The binder covered a surface of PurS, the phosphoribosylformylglycinamidine synthase subunit from Bdellovibrionales, where a charged helix lay beside a β-strand and loops bearing both polar and hydrophobic side chains. The binder was a 125-residue nanobody, numbered here sequentially along its chain. All structures were computed, and every statement about binding is a prediction from a modelled interface rather than a measurement.

Target sequence: MKVGIKIMPRDVILDTQGRAVESSMKSNGFELLSCRVGKYVEVTVASENKAEAQSQVEKMLKEGGLYNPLIEKFEIQIN

Starting nanobody: QVQLVESGGGSVQAGGSLRLSCAASGQNLKLDMAGWFRQAPGKEREGVAALLVSSGRTYYADSVKGRFTVSLDNAKNTVYLQMNSLKPEDTALYYCAAIKESSSTSSYENKELYWGQGTQVTVSA

Predicted complex (target, then binder):
Amino acid sequence: MKVGIKIMPRDVILDTQGRAVESSMKSNGFELLSCRVGKYVEVTVASENKAEAQSQVEKMLKEGGLYNPLIEKFEIQIN
Amino acid sequence: QVQLVESGGGSVQAGGSLRLSCAASGQNLKLDMAGWFRQAPGKEREGVAALLVSSGRTYYADSVKGRFTVSLDNAKNTVYLQMNSLKPEDTALYYCAAIKESSSTSSYENKELYWGQGTQVTVSA
């Protein structure tokens, strides 16, 4: 089963990359209110059960170091 | 739903040590993550140290690695930050932060950090 993981900067953390994109777009005459830059990770697990697959991926995040909780938050996306 | 109260801040000379404590309380309190953030005047808040409760895995900002240690007394729901070899650059308001454990299996979002009021750490040259 293929599981997606959206990893975004925490709201309180300065997103230097997002601010750089926002500043560049505004300088080039584009309109936007804000920009946040994250990463998307795709993991394939053998489980065919959605709840089990989500639990396995949560374990990878929390025990395997797949994200940095100091600066990041995650969203697990199945289907 | 979760209250966090920091203590242990103060003034110390460079090279000194301090230990911060953060007592967590609330209904049906089980923590998923606990940690420390800091903010110096005129600067953005930054992550200092975090501990994931399920694994015991710890995370540190590069600027504090080898000098700071985060720990959790799960029975007391108390988070500690041992700060050694303190530098003037460590001067900041230190916030305890936590995520409450959830039984939800839905898509992650809105797992908000709970924040303490902050405790001041001042390191003199």
């Amino acid at each position: 089963m293929k599981v997606g993981i959206k990893i975004m900067p925490r709201d309180v953390i300065l997103d230097t990359q997002g601010r750089a994109v926002e500043s560049s777009m505004k300088s080039n005459g584009f309109e936007l209110l804000s920009c946040r830059v994250g990463k998307y990770v795709e993991v394939t697990v053998a489980s065919e059960n959605k709840a089990e697959a989500q639990s396995q991926v949560e374990k990878m995040l929390k025990e395997g170091g797949l994200y940095n909780p100091l600066i990041e938050k995650f969203e697990i996306q199945i289907n | 739903q979760v209250q966090l109260v920091e203590s242990g801040g103060g003034s110390v000379q460079a090279g000194g040590s301090l230990r911060l404590s953060c007592a967590a309380s609330g209904q049906n309190l089980k923590l998923d993550m606990a940690g420390w953030f800091r903010q110096a005047p005129g600067k953005e808040r930054e992550g200092v140290a975090a501990l994931l409760v399920s694994s015991g895995r710890t995370y540190y900002a590069d600027s504090v690695k080898g000098r700071f240690t985060v720990s959790l007394d799960n029975a007391k729901n108390t988070v500690y930050l041992q700060m050694n070899s303190l530098k003037p650059e460590d001067t900041a308001l230190y916030y305890c932060a936590a995520i409450k454990e959830s039984s939800s299996t839905s898509s992650y979002e809105n797992k908000e950090l709970y924040w303490g009021q902050g405790t001041q750490v001042t390191v003199s040259a």

In the starting model, CDR1 and CDR2 met target Lys62 and Glu63 on the helix and the loop from Asn68 to Leu70. CDR3 ran from target Gln54 past the strand residues Phe74 and Glu75 to Arg10, while the framework touched target Val12, Leu14 and Arg19. Each variant was built on the current lead, initially this design, and compared with it.

The first variant combined Thr105Ser and Tyr108Trp in CDR3. The backbone of Thr105 had hydrogen-bonded to target Gln54, and Tyr108 had rested on target Phe74. Predicted affinity was retained, and the lead stayed as it was. Trp108 spread over target Lys6, Met8 and Lys73 to Glu75, hydrogen-bonding to the last, whereas Ser105 only grazed the helix. A gain at one site may have offset a loss at the other.

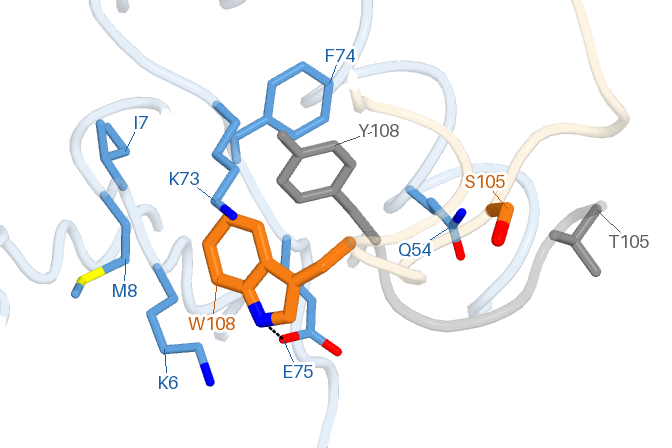
Tyr108Trp and Thr105Ser near target Lys6, Met8, Gln54 and Lys73 to Glu75, with the old binder laid onto the new pose; old side chains are gray, new ones orange and target residues blue. In every panel, a dashed line is a polar contact in that particular model; the text follows the consensus of the predictions, so the two can differ.

Ser54Asn in CDR2 came with Glu109Ser and Leu113Ile in CDR3. Ser54 had brushed target Lys62 and Glu63, Glu109 had lain against the like-charged target Glu75, and Leu113 against target Arg10. This variant was predicted to bind worse. It yielded no reliable bound structure, so the loss could not be traced to a particular change.

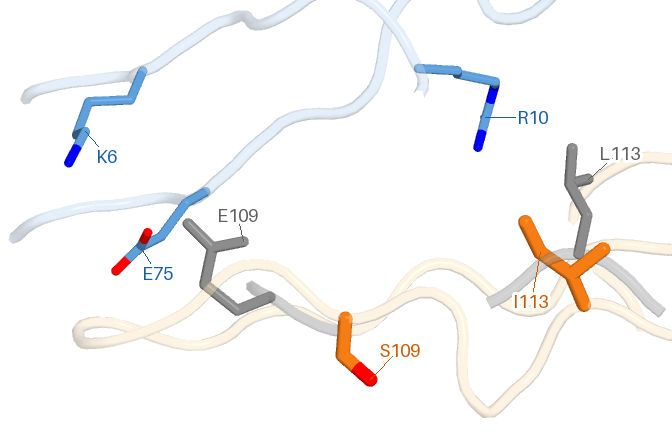
Glu109Ser and Leu113Ile with target Lys6, Arg10 and Glu75.

Tyr59His in CDR2 was paired with Ser106Tyr in CDR3. Tyr59 had covered target Asn68, Pro69 and Leu70, and the Ser106 backbone had bonded to target Gln54. The pair appeared to impair modelled binding. The complex could not be placed with confidence; a smaller, more polar ring on the hydrophobic loop and added bulk at 106 were both possible causes.

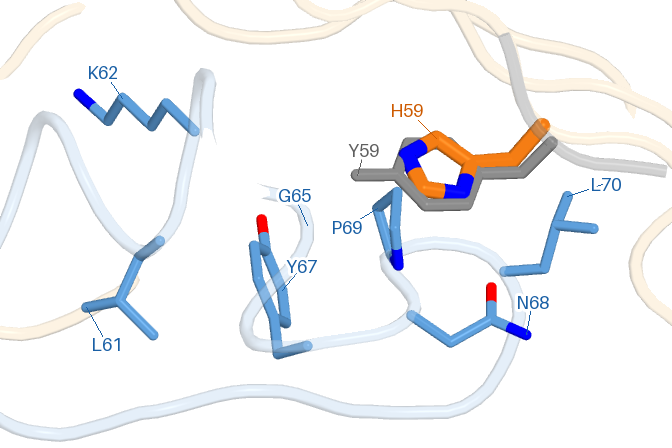
Tyr59His beside target Lys62 and Tyr67 to Leu70.

Ile99Glu altered a CDR3 residue that had made only marginal contact with target Arg10. Against the current lead, it was predicted to give a better binder, and it was carried forward. Glu99 formed a salt bridge with that arginine. As the change was made alone, the gain probably came from supplying a complementary charge where a hydrocarbon side chain had offered little.

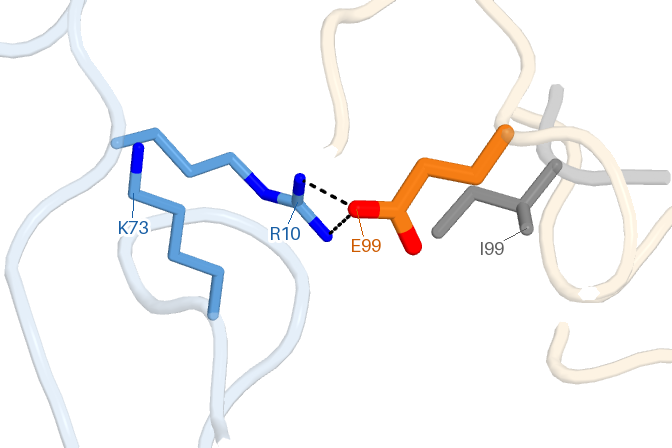
Ile99Glu with target Arg10 and Lys73.

Ser55Tyr in CDR2 was tested with Lys111Asn and Leu113Asp in CDR3. Ser55 had bonded to the backbone of target Lys62 and touched Glu63, Lys111 had no persistent partner, and Leu113 had leaned on target Arg10. Computed affinity was essentially unaltered, and the changes were not kept. Tyr55 lay along target Lys59, Lys62 and Glu63 without the hydrogen bond, the Asn111 backbone bonded to target Lys73, and Asp113 formed salt bridges with target Arg10 and Lys73. The new pairings may only have compensated for what was lost.

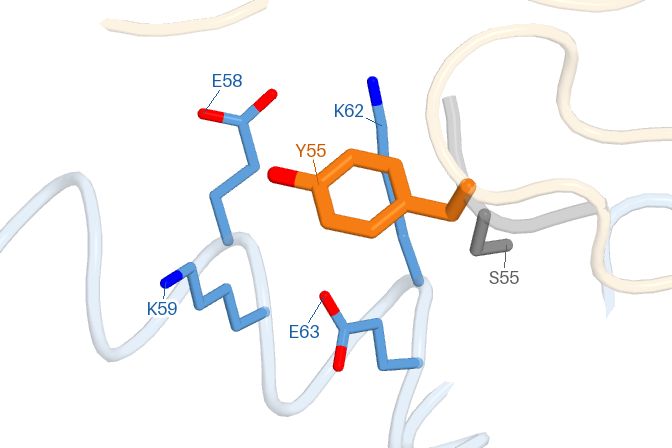
Ser55Tyr with target Glu58, Lys59, Lys62 and Glu63.

Asp32Ser and Met33Gln in CDR1 accompanied Ser55Thr. Asp32 had formed a salt bridge with target Lys62, Met33 had skimmed target Arg10 and Pro69, and Ser55 had bonded to the target Lys62 backbone. Predicted affinity diminished. Neither Ser32 nor Thr55 held that lysine, and although Gln33 hydrogen-bonded to target Arg10, the salt bridge from Glu99 disappeared. Some binder contacts with target Asn68 and Leu70 also went, suggesting that the interface had loosened at several points.

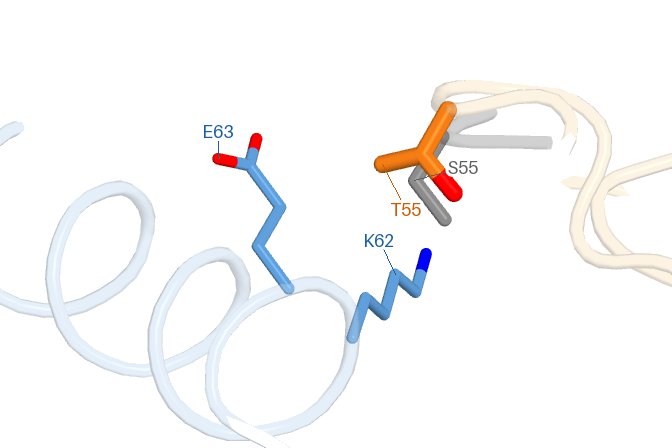
Ser55Thr with target Lys62 and Glu63.

Glu99Arg reversed the charge of the residue paired with target Arg10. The resulting interface was modelled as binding worse. No dependable pose emerged, but repulsion between the binder's new arginine and the target's was a likely reason, consistent with the earlier benefit of glutamate.

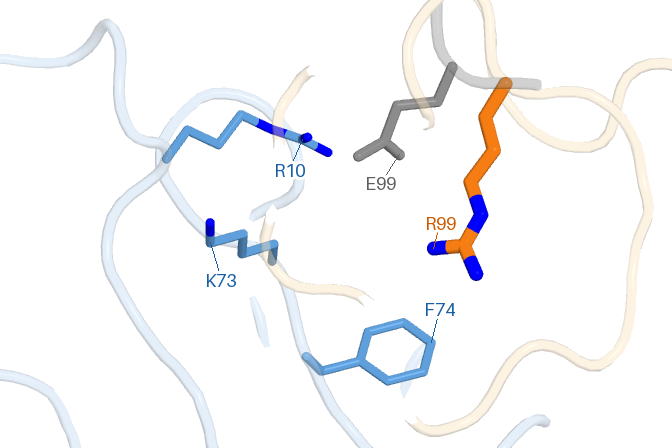
Glu99Arg with target Arg10, Lys73 and Phe74.

Asp32Pro and Glu99Asp replaced the salt-bridge partners of target Lys62 and Arg10, respectively. Together they appeared to weaken predicted binding. Asp99 still paired with the arginine, but Pro32 hardly reached the lysine, and binder Tyr108 shifted away from target Lys73 and Glu75. The missing polar group at 32 was a plausible cause, although a cost from the shorter acid at 99 could not be excluded.

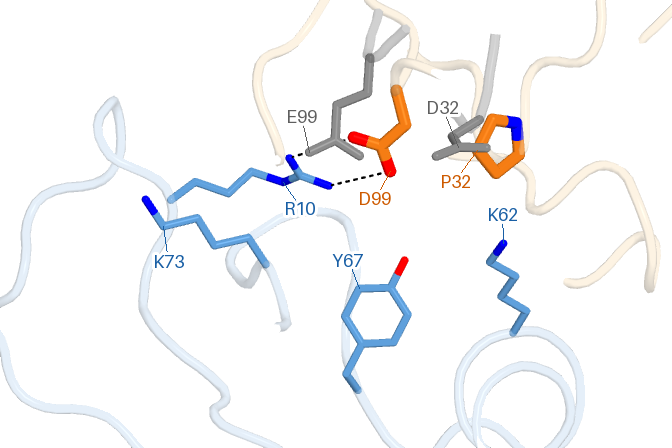
Glu99Asp and Asp32Pro with target Arg10, Lys62, Tyr67 and Lys73.

Ser55Asp and Tyr59Arg introduced charges into CDR2, where Ser55 had met target Lys62 and Glu63 and Tyr59 had covered target Asn68 to Leu70. They were predicted to leave the nanobody a poorer binder. Without a trustworthy pose the explanation remained tentative: aspartate might have been repelled by target Glu63, and arginine might have suited the hydrophobic loop poorly.

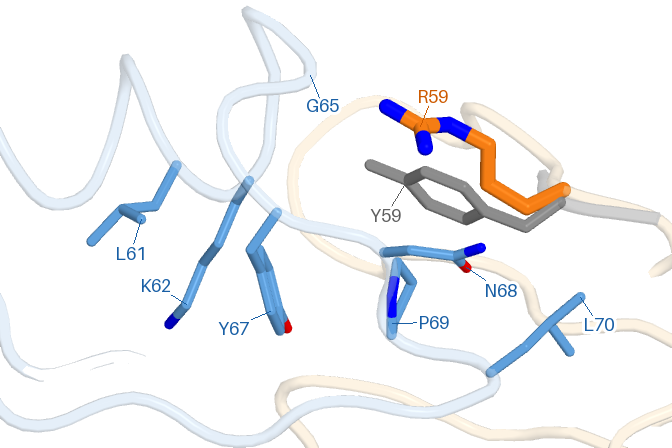
Tyr59Arg beside target Lys62 and Tyr67 to Leu70.

Tyr59Lys was combined with Ser106Ile and Tyr108Phe. Tyr59 had lain on the target's Pro69 loop, Ser106 had grazed target Glu75 and Ile76, and Tyr108 had contacted target Lys73 and Glu75. Computed affinity was compromised. Lys59 still touched the same loop residues, the Ile106 backbone bonded to target Gln54, and Phe108 sat on target Phe74 to Ile76. These contacts did not explain the decline, though a flexible lysine may have been a poor substitute for a flat ring.

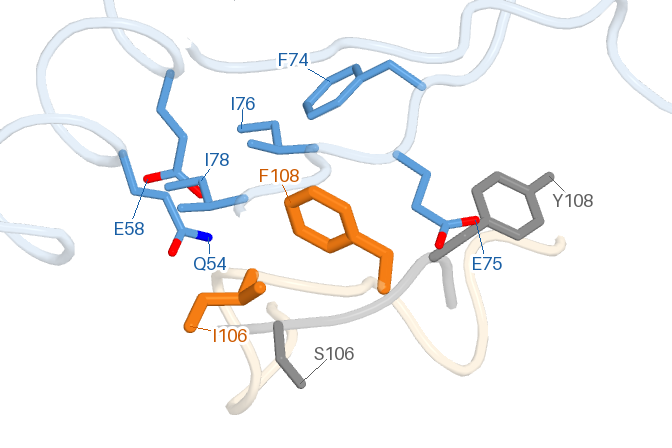
Tyr108Phe and Ser106Ile near target Gln54, Glu58 and Phe74 to Ile76, with the old binder laid onto the new pose.

Tyr59Phe and Thr105His changed the ring over target Asn68 to Leu70 and a residue then only lightly touching target Gln54. Predicted affinity held at the level of the current lead, which remained in place. Phe59 preserved the loop contacts, and His105 lay against Gln54, bonding to it through its own backbone. This suggested that in this lead the ring at 59 mattered more than its hydroxyl.

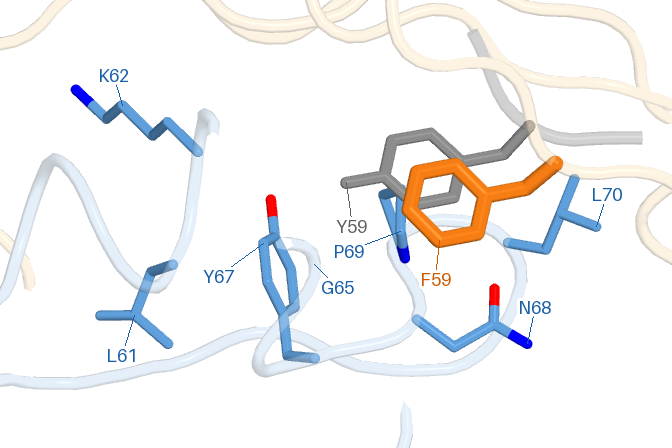
Tyr59Phe beside target Lys62 and Tyr67 to Leu70.

Asp32Asn and Ser106Gly replaced the acid paired with target Lys62 and a serine at the edge of target Glu75 and Ile76. This variant was predicted to bind better and became the current lead. Asn32 held the lysine by a hydrogen bond, so a charge was evidently not required there. Gly106 made little contact, but binder Ser104 now bonded to target Glu58 and Met33 settled on target Pro69, while framework Glu44 left target Leu14. Glycine may have let CDR3 seat more comfortably, although neither change was tested alone.

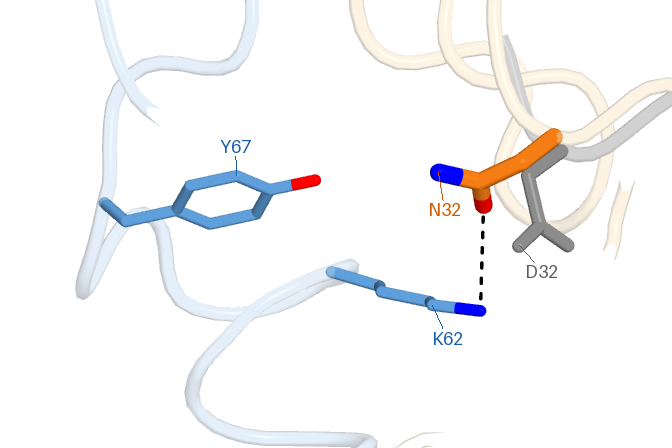
Asp32Asn with target Lys62 and Tyr67.

Ser55Asn was paired with Glu109Tyr. Ser55 had bonded to the target Lys62 backbone and touched Glu63, and Glu109 had scarcely reached target Lys73. The changes appeared to have no real effect on modelled binding and were not adopted. Asn55 kept the hydrogen bond, Tyr109 made a main-chain bond with target Phe74, and binder Glu101 paired with target Lys62. The loss of the Met33 and Ser104 contacts with target Pro69 and Glu58 may have cancelled these gains.

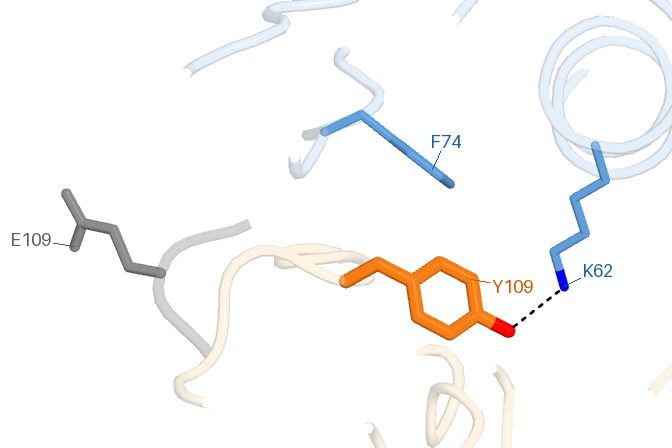
Glu109Tyr near target Lys62 and Phe74, with the old binder laid onto the new pose.

Met33Trp came with Ser107Asn in CDR3. Met33 had rested on target Pro69, and Ser107 had brushed target Glu75. Against the current lead, they were predicted to give a far poorer binder. Trp33 contacted target Arg10 as well as Pro69, and Asn107 lay loosely near target Gln54 and Ile76 to Ile78. The contacts did not account for so large a drop, though the indole may have crowded the space between arginine and proline.

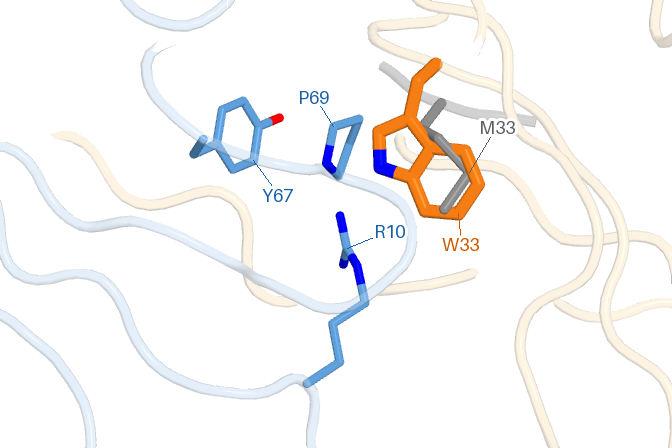
Met33Trp with target Arg10, Tyr67 and Pro69.

Ser55Asn was then made alone, at the serine that met target Lys62 and Glu63. Computed affinity was about the same, and the lead was kept. Asn55 again bonded to the Lys62 backbone, and binder Glu101 paired with that lysine while approaching the like-charged target Glu58. Some packing by binder Met33, Ser104 and Thr105 was lost. Either small polar residue seemed able to serve at 55.

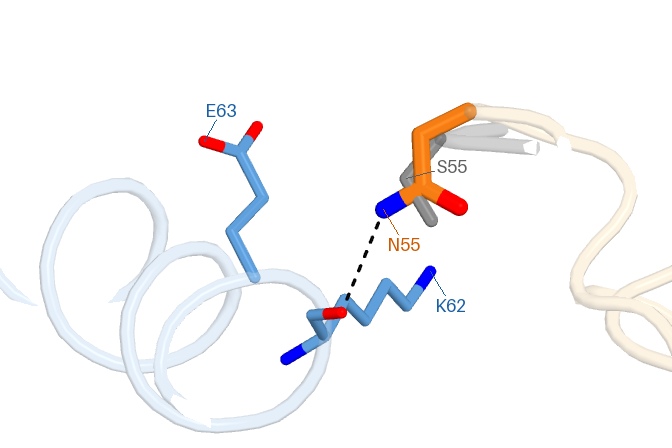
Ser55Asn with target Lys62 and Glu63.

Tyr108Phe, also alone, removed the hydroxyl from a ring lying on target Lys6, Met8, Lys73 and Glu75. Predicted affinity was retained, with no change of lead. Phe108 covered the same patch and touched target Phe74 too. The hydroxyl therefore seemed dispensable, and the earlier decline involving this change more probably arose from Tyr59Lys or Ser106Ile.

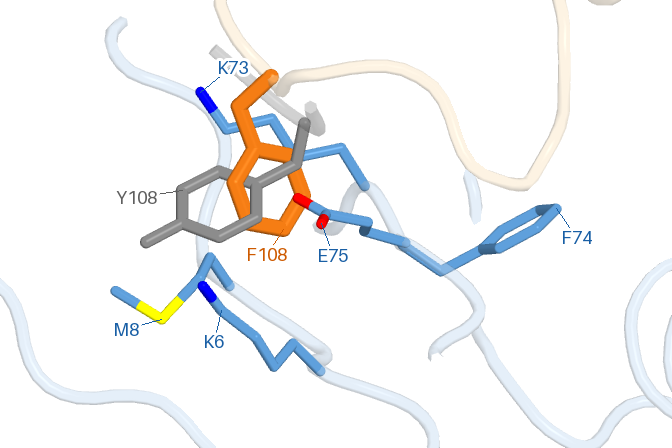
Tyr108Phe with target Lys6, Met8 and Lys73 to Glu75.

Ser55Asn was combined with Arg57Asn in CDR2 and Tyr108Leu. Ser55 and Arg57 had bonded to the backbone of target Lys62 and Glu63, respectively, and Tyr108 had covered the patch around target Met8. The interface was predicted to bind better, and these changes were adopted. Asn55, Asn57 and Tyr59 all bonded to the target Lys62 backbone, although Tyr59 left target Asn68. Leu108 filled the patch, including target Phe74, and its backbone bonded to target Glu75, while binder Ser104 gained a bond to target Gln54. Since Ser55Asn alone had been neutral, the gain probably involved Asn57, Leu108 or the combination.

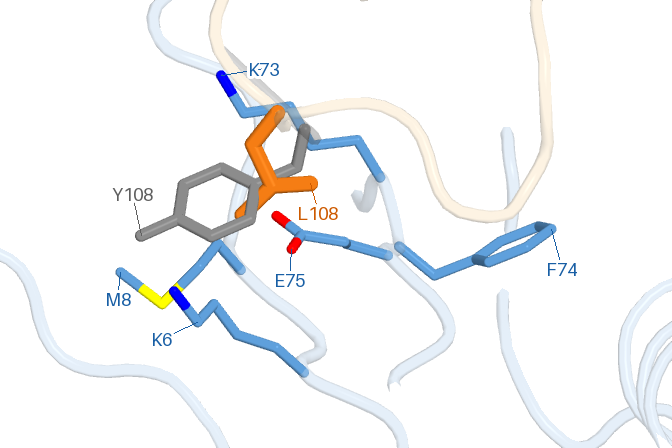
Tyr108Leu with target Lys6, Met8 and Lys73 to Glu75.

This variant was the best overall, carrying Asp32Asn, Ser55Asn, Arg57Asn, Ile99Glu, Ser106Gly and Tyr108Leu. Its interface was modelled with confidence, and it was predicted to bind far better than the starting design.

Final nanobody: QVQLVESGGGSVQAGGSLRLSCAASGQNLKLNMAGWFRQAPGKEREGVAALLVSNGNTYYADSVKGRFTVSLDNAKNTVYLQMNSLKPEDTALYYCAAEKESSSTGSLENKELYWGQGTQVTVSA

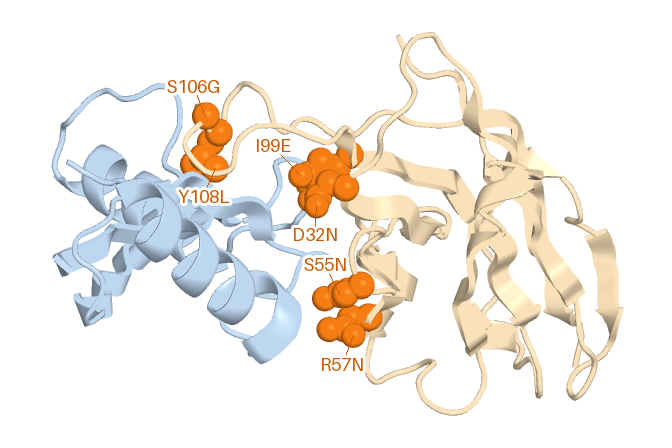
The whole final complex, with the target pale blue, the binder pale orange and side chains that differ from the start shown as orange spheres.

The predictions favored an acid at binder position 99 facing target Arg10, with glutamate giving the only gain traced to a single change. Around target Lys62, they favored neutral hydrogen-bonding residues: asparagine at 32 for the lysine itself, and serine or asparagine at 55 with asparagine at 57 for its backbone. The target's Pro69 and Leu70 were best served by tyrosine or phenylalanine at 59, alongside Met33, Ala50 and Leu52, while framework Phe37, Arg45 and Trp115 covered target Val12. The strand patch around target Met8 and Phe74 accepted several hydrophobic residues at 108, with leucine in the best design. Nearby, that design had glycine at 106 and used Ser104 to bond to target Gln54, Glu58 and the Ile76 backbone.

The clearest change to avoid was arginine at 99. Predicted binding also fell in variants with histidine, lysine or arginine at 59, serine or proline at 32, threonine or aspartate at 55, bulky residues at 106, and glutamine or especially tryptophan at 33, although each of these was seen only in combination with other changes.